A nanobody against a Phycisphaerales Nudix hydrolase domain

We start with a 121-residue nanobody set against the strands and a long loop of its target, a Nudix hydrolase domain-containing protein from Phycisphaerales. Every structure and binding outcome here is a computational prediction, and none comes from an assay.

The target sequence: MPKAAPKDIEFIARGLATNRSRLLVCRNRKHGYCYLPGGHIDPGERAAEALAREFLEETGLTIAVGPFLLASENIFAQRNKPKHEFTALFHVEHADGPWPDPVPSLEDKLAFEWIELAALPESGLLPPTTLAWLMAGGPDQPTNSHEATWISDRQND

The starting nanobody: EVQLVESGGGLVQAGGSLRLSCAASGRFLSFYPIGWFRQAPGKERTFVARIGMILGTTYYADSVKGRFTISRDNAKNTVYLQMNSLKPEDTAIYYCAATTRRTNLDDFDYWGQGTQVTVSS

Folding the sequences together gives this model.
């Protein structure tokens, strides 16, 4: 593991949206990886506000931001750069009626795709800890605890 | 605050079918785990079925597995309970419930007024 530490801790809000047994993902067109839609939280901005703003900027759609689902922490290297991310994950719905299919993209570098929930194991959804949580039932899991869901992972420890 | 209204109850002969509906005000039904519960006369309210908010994962009480199906139609902001092969022991007031807590299936926060289902032999 390199000794270099990340310079910053990044705070991110992401949305979990489903439609007819499919999950909305954002796909980077150049590199092909996919992740849940969202983006960085600006200083002074609430996480739910950031999520709504990023969705509008990237898709032109207005969302309703629903319940908080998961806090996750991921410490990893991306193209040899150390990264430390905190993500707040919320359920989201399209505010203005049914979700469009496909969800439009206002950013040339990104595509929005509906992937089948049954195809999650083959999706490569990042980060791997979020994928694992979803495959275990995600927010649909019954629990015997009032504890909030927290996931913390550091790669190459 | 979410308000829940059940409908579709009634009298049916054993072996028959009914479909219960749970409608919510606003656009928030998809933001909640939704469950159906029932209360027979003189008994405690018991779990019947639950549907998850995002993945649509369903859970059923053993007494209704294979006979009842819970489903969700987010476009209509409605959850359904399809009840087939009804038995007299299914006679109860059926309640729709929603929760903001995902920690305990028995700890639901919002309840409808209930709808009566009566199964005659």
């Amino acid at each position: 593991m390199p000794k270099a530490a990340p310079k910053d801790i990044e705070f991110i809000a992401r949305g979990l949206a489903t439609n007819r047994s499919r999950l909305l993902v954002c796909r980077n067109r150049k590199h092909g990886y996919c992740y849940l839609p969202g983006g960085h939280i600006d200083p002074g901005e609430r996480a739910a506000e950031a999520l709504a703003r990023e969705f509008l900027e990237e898709t032109g759609l207005t969302i309703a931001v629903g319940p908080f689902l998961l806090a996750s922490e991921n410490i990893f290297a991306q193209r040899n750069k150390p990264k430390h991310e905190f993500t707040a994950l919320f359920h989201v719905e399209h505010a203005d009626g049914p979700w469009p299919d496909p969800v439009p993209s206002l950013e040339d570098k990104l595509a929005f795709e509906w992937i089948e929930l049954a195809a999650l194991p083959e999706s490569g959804l990042l980060p791997p800890t979020t994928l694992a949580w979803l495959m275990a039932g995600g927010p649909d899991q019954p629990t015997n605890s009032h504890e909030a869901t927290w996931i913390s992972d550091r790669q190459n420890d | 605050e979410v308000q829940l209204v059940e409908s579709g109850g009634g009298l049916v002969q054993a072996g028959g079918s009914l479909r219960l509906s749970c409608a919510a005000s606003g656009r928030f039904l998809s933001f909640y785990p939704i469950g159906w519960f029932r209360q027979a006369p003189g008994k405690e309210r018991t779990f019947v079925a639950r549907i998850g908010m995002i993945l649509g994962t369903t859970y059923y009480a053993d007494s209704v597995k294979g006979r009842f199906t819970i489903s969700r139609d987010n476009a209509k902001n409605t959850v359904y309970l399809q009840m087939n092969s009804l038995k007299p022991e299914d006679t109860a007031i059926y309640y729709c419930a929603a929760t903001t807590r995902r920690t305990n299936l028995d700890d639901f926060d919002y309840w409808g007024q209930g709808t009566q289902v009566t199964v005659s032999s």

Numbering runs sequentially along each chain, without an antibody scheme. In CDR1, S30 and F31 sit by the target's H91 and E93. In CDR2, M53 and I54 cover a strand surface that includes the target's L69 and H91, while the backbone from 53 to 57 hydrogen-bonds to the target's loop residue D140. CDR3 meets that loop around T143. Mutations are always in the nanobody, and we call the best design so far the parent.

1. When I54→Y + T103→G is introduced, predicted binding improves. Y54 gives up isoleucine's contacts with the target's L69 and H91, reaches L117, L134 and G137, and hydrogen-bonds to the L134 backbone. G103 loses threonine's packing on the target's S145 and H146. Tyrosine's longer reach may help, but we cannot divide the credit. Both mutations are carried forward.

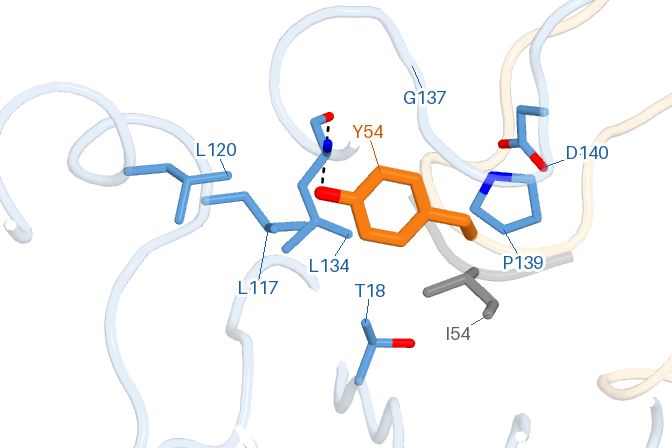
I54→Y near the target's T18, L117, L134 and P139, with the old side chain gray, the new one orange and target residues blue. Here and below, any dashes link polar atoms that lie close in one sampled model; the text follows the consensus of the predictions, so the two can differ.

2. Modelled engagement by the M53→H + R101→L variant wanes sharply. No reliable pose emerges. M53 lies against the target's L69, H91 and P139, where a rigid ring may fit less well than a flexible chain. R101 has no stable contact to lose, though its mutation could still contribute. The parent stays.

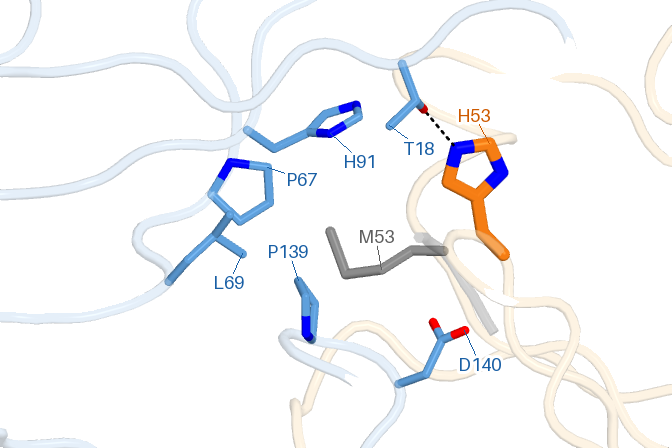
M53→H beside the target's L69, H91, P139 and D140.

3. The G52→E + L55→K pair greatly reduces predicted affinity. The variant cannot be placed with confidence. G52 only grazes the target's D140, so glutamate could bring both crowding and a like charge. Lysine puts a charge where L55 rests on the target's hydrophobic L117. We keep neither.

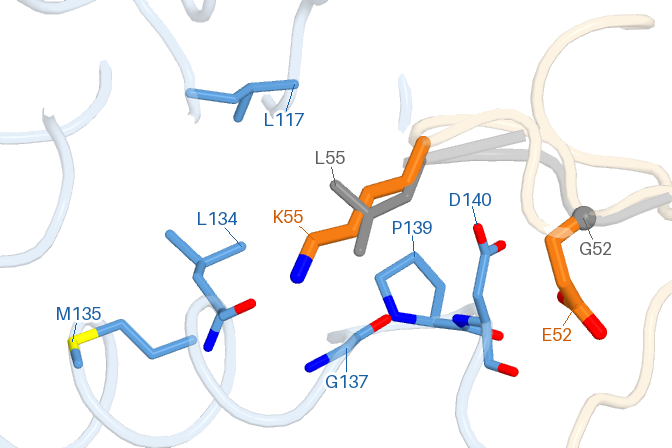
G52→E + L55→K laid onto the parent's pose, near the target's L117, G137 and D140.

4. With G52→Y + R101→L, predicted binding is much weaker. Again the pose is uncertain, and the parent stands. A ring may find no room where glycine approaches the target's D140, but L101 also appears in trial 2, so either mutation could be responsible.

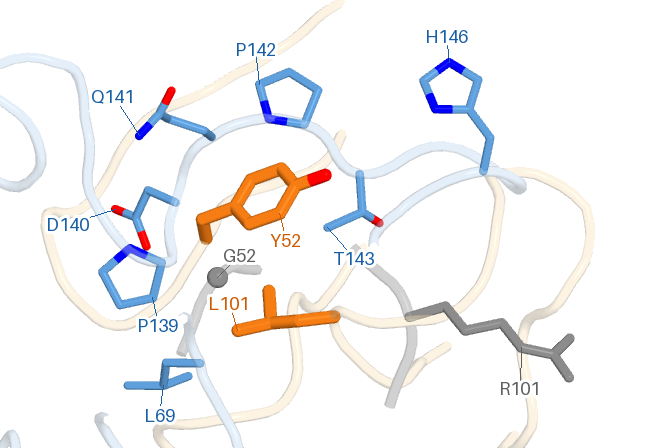
G52→Y + R101→L along the target's P139, D140, P142 and T143.

5. Modelled engagement by the M53→R + N104→G variant intensifies. The pose shifts. R53 keeps the backbone bond to the target's D140 but leaves methionine's packing site, and Y54 moves onto the target's L69 and H91, gaining a backbone bond to T18. G104 bonds backbone to backbone with the target's T143, which asparagine only brushes in the parent. These gains seem to outweigh CDR1's lost contacts with the target's A64 and E93. This becomes the parent.

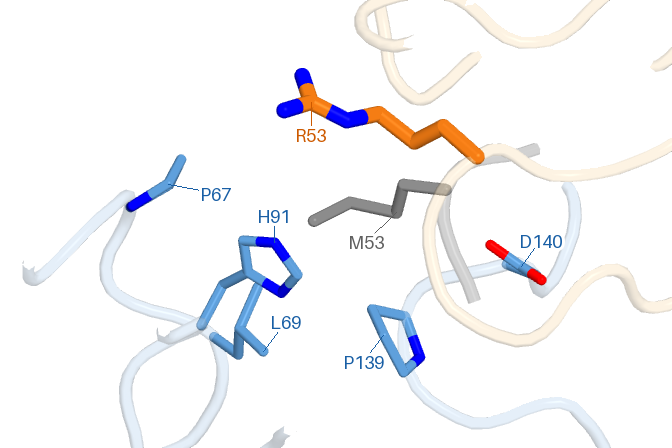
M53→R beside the target's L69, H91, P139 and D140.

6. The L55→Y mutation sharply reduces predicted affinity. No dependable pose remains. L55 nestles among the target's L117, G137 and P139 while its backbone bonds to D140. As this is a lone mutation, we can infer that the site suits leucine better than a larger, polar-tipped ring. Leucine stays.

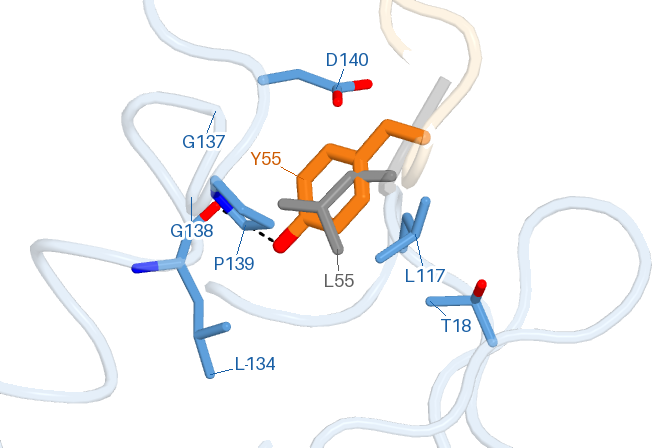
L55→Y among the target's L117, G137, P139 and D140.

7. When Y59→E + R102→S enters the parent, predicted binding weakens. Y59 packs on the target's P142 and R102 on its T143, whereas neither replacement holds a steady contact. The nanobody's L55, T57 and R101 also lose packing. Smaller polar side chains probably cover this loop less well, and the pair is dropped.

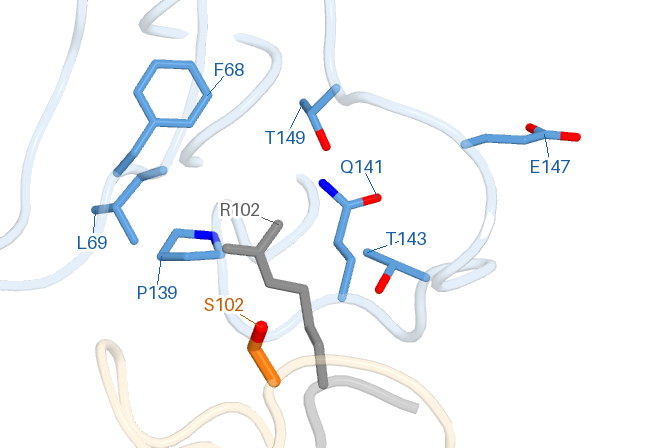
R102→S near the target's Q141, T143, E147 and T149.

8. Modelled engagement by the Y54→E + Y59→F variant falls steeply. Yet E54 keeps tyrosine's contacts and adds a hydrogen bond to the target's H91, and F59 still covers the target's P142. Some CDR3 packing goes, but the contacts hardly explain so large a drop. Burying a carboxylate against the target's L69 and P139 is one possible cost. The parent is unchanged.

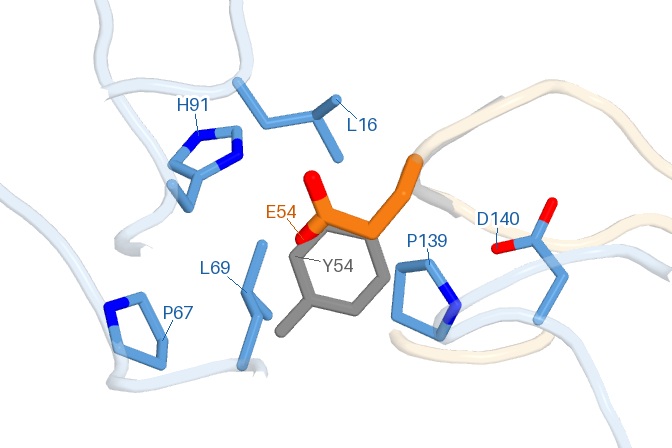
Y54→E beside the target's L69, H91, P139 and D140.

9. The R53→M reversion reduces predicted affinity. Methionine packs again on the target's H91 and P139, the pose shifts, and CDR1 regains contacts. Meanwhile Y54 loses the target's L69, H91 and T18. This isolates a benefit of arginine, which we keep: it seems to help by leaving that surface to Y54.

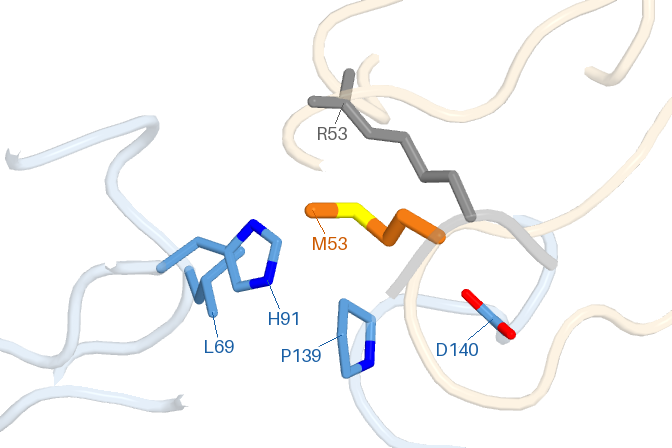
R53→M beside the target's L69, H91, P139 and D140.

10. With Y54→L alone, predicted binding is greatly weakened. Leucine packs on the target's L16, T18 and P139, but misses L69, H91 and the backbone bond to T18. As the pose shifts, the nanobody's T57 also loses its backbone bond to the target's D140. Hydrophobicity alone appears insufficient here, and tyrosine stays.

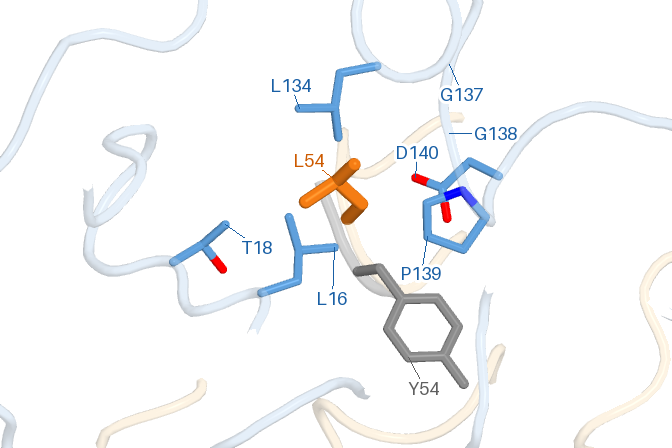
Y54→L near the target's L16, T18, P139 and D140.

11. Modelled engagement by the Y54→I + G103→T variant wanes. I54 reproduces tyrosine's contacts, and T103 keeps the backbone bond to the target's T143. The nanobody's T57 loses the target's G137, but other contacts appear, so the cause is unclear. The pair from trial 1 still earns its place, jointly.

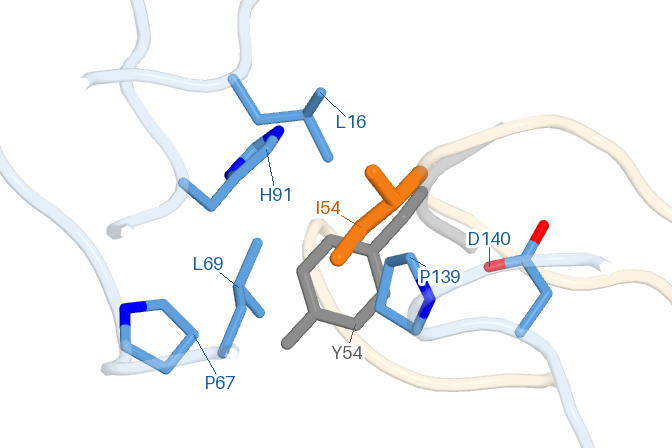
Y54→I among the target's L16, L69, H91 and P139.

12. The G52→I + T57→K pair cuts predicted affinity severely. The model settles on no convincing pose. T57 hydrogen-bonds to the target's D140 through both backbone and side chain. Lysine offers a complementary charge but probably cannot copy that short-range geometry, and isoleucine may crowd the same spot. Neither is kept.

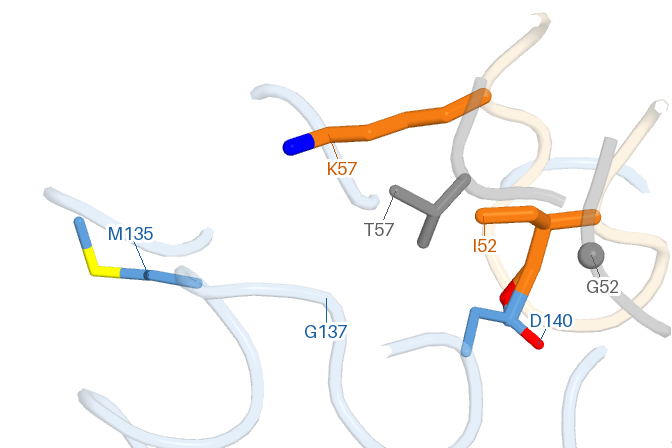
G52→I + T57→K near the target's M135, G137 and D140.

13. When Y54→I + Y59→R is introduced, predicted binding drops sharply. We lose both the ring on the target's L69 and H91 and the ring on its P142, and no trustworthy pose results. I54 still docks in trial 11, which suggests that R59 or the combination matters. The parent remains.

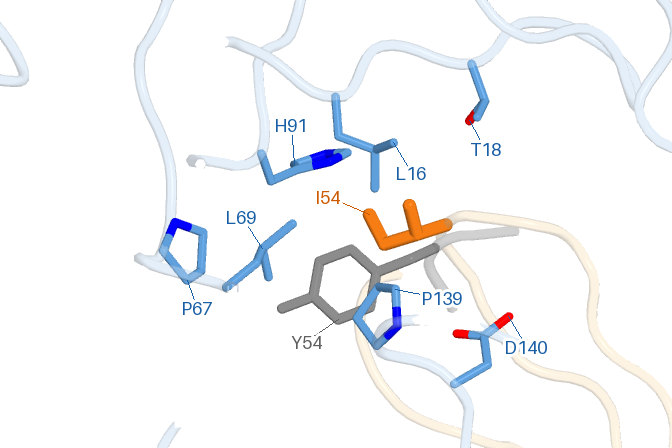
Y54→I laid onto the parent's pose, near the target's T18, L69, H91 and P139.

14. Modelled engagement by the Y54→I + Y59→L variant is far weaker. The pose is again unresolved, even with an uncharged replacement for the tyrosine on the target's P142. Charge alone therefore seems unlikely to explain trial 13. Aromatic rings often pack well on proline, and we retain both tyrosines.

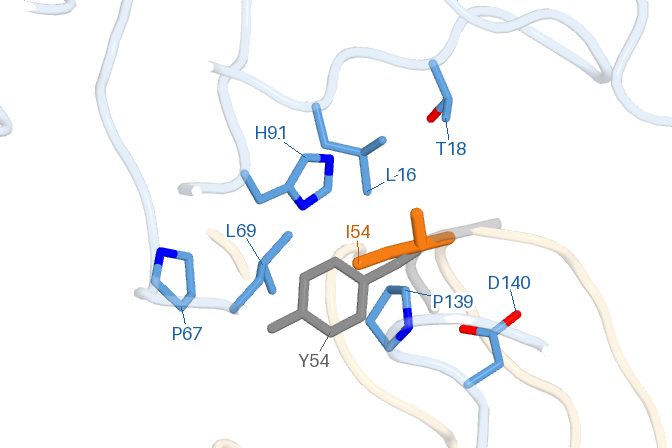
Y54→I near the target's L16, L69, H91 and D140.

15. The Y54→L + Y59→P pair reduces predicted affinity. In a shifted pose, L54 trades the target's L69 and H91 for L117, P59 lets go of the target's P142, and G56 loses its bond to the target's D140. Curiously, the drop is smaller than for Y54→L alone, which the contacts do not explain. We keep the parent.

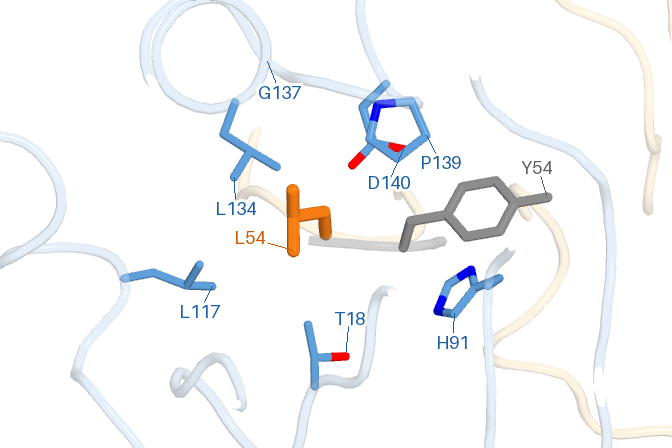
Y54→L near the target's T18, L117, P139 and D140.

16. With G52→V + G104→Y, predicted binding is much weakened. No credible pose is found. These glycines lie by the target's D140 and T143, respectively, and added bulk at either could push the backbones apart. Both glycines stay.

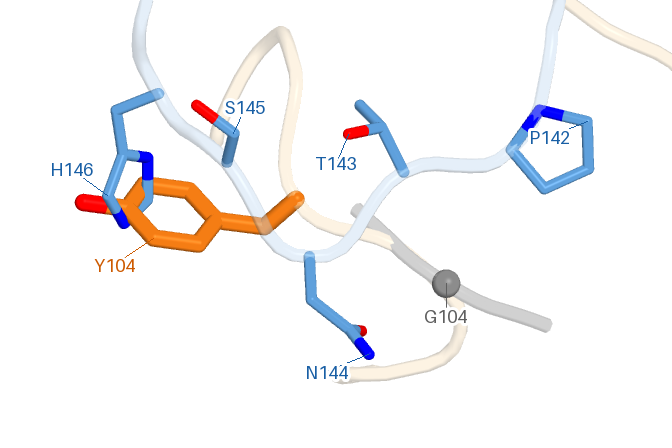
G104→Y laid onto the parent's pose, beside the target's P142, T143, N144 and S145.

17. Modelled engagement by the P33→Y variant intensifies. Proline at this CDR1 position makes no lasting contact, whereas tyrosine packs on the target's D140 and hydrogen-bonds to the P139 backbone. The nanobody's R102 exchanges packing on the target's T143 for a bond to T149. The ring plausibly fills unused space beside the loop, and we carry it forward.

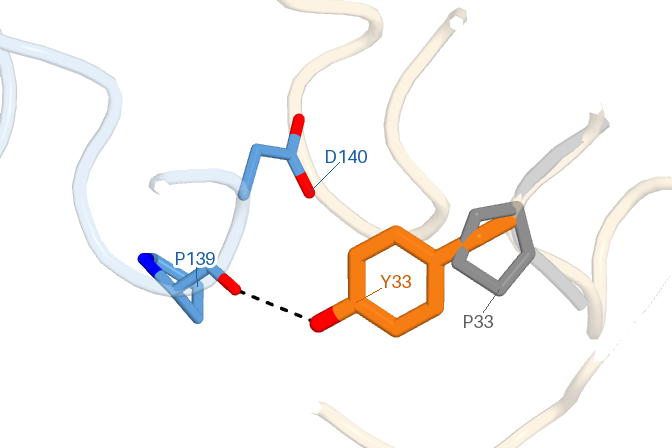
P33→Y beside the target's P139 and D140.

The best design overall carries P33→Y + M53→R + I54→Y + T103→G + N104→G. Its predicted binding is far better than at the start, and its modelled interface is confident.

The final nanobody: EVQLVESGGGLVQAGGSLRLSCAASGRFLSFYYIGWFRQAPGKERTFVARIGRYLGTTYYADSVKGRFTISRDNAKNTVYLQMNSLKPEDTAIYYCAATTRRGGLDDFDYWGQGTQVTVSS

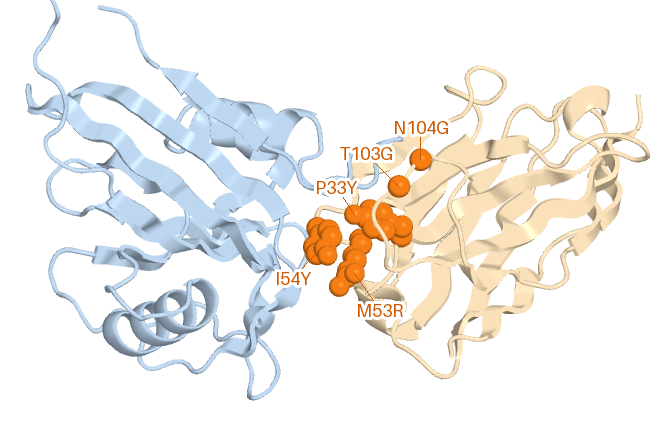
The whole final complex, with the target pale blue, the nanobody pale orange and side chains that differ from the start as orange spheres.

So what does this target want? The predictions favor a close grip on its loop from G137 to T143. The target's D140 is the hub, bonded by the nanobody's backbone from 53 to 57 and by R50 and T57, and flanked by Y33. They favor tyrosine at 54 across the target's L69, H91 and P139, arginine at 53 to leave it room, and leucine at 55 against the target's L117. A ring at 59 on the target's P142 and glycines at 103 and 104 along its T143 also seem suitable, though the evidence comes from paired mutations.

The predictions disfavor methionine at 53, leucine at 54 and tyrosine at 55. With less certainty, they warn against any side chain at 52, bulk at 104, and charge at 54, 55, 57 or 59.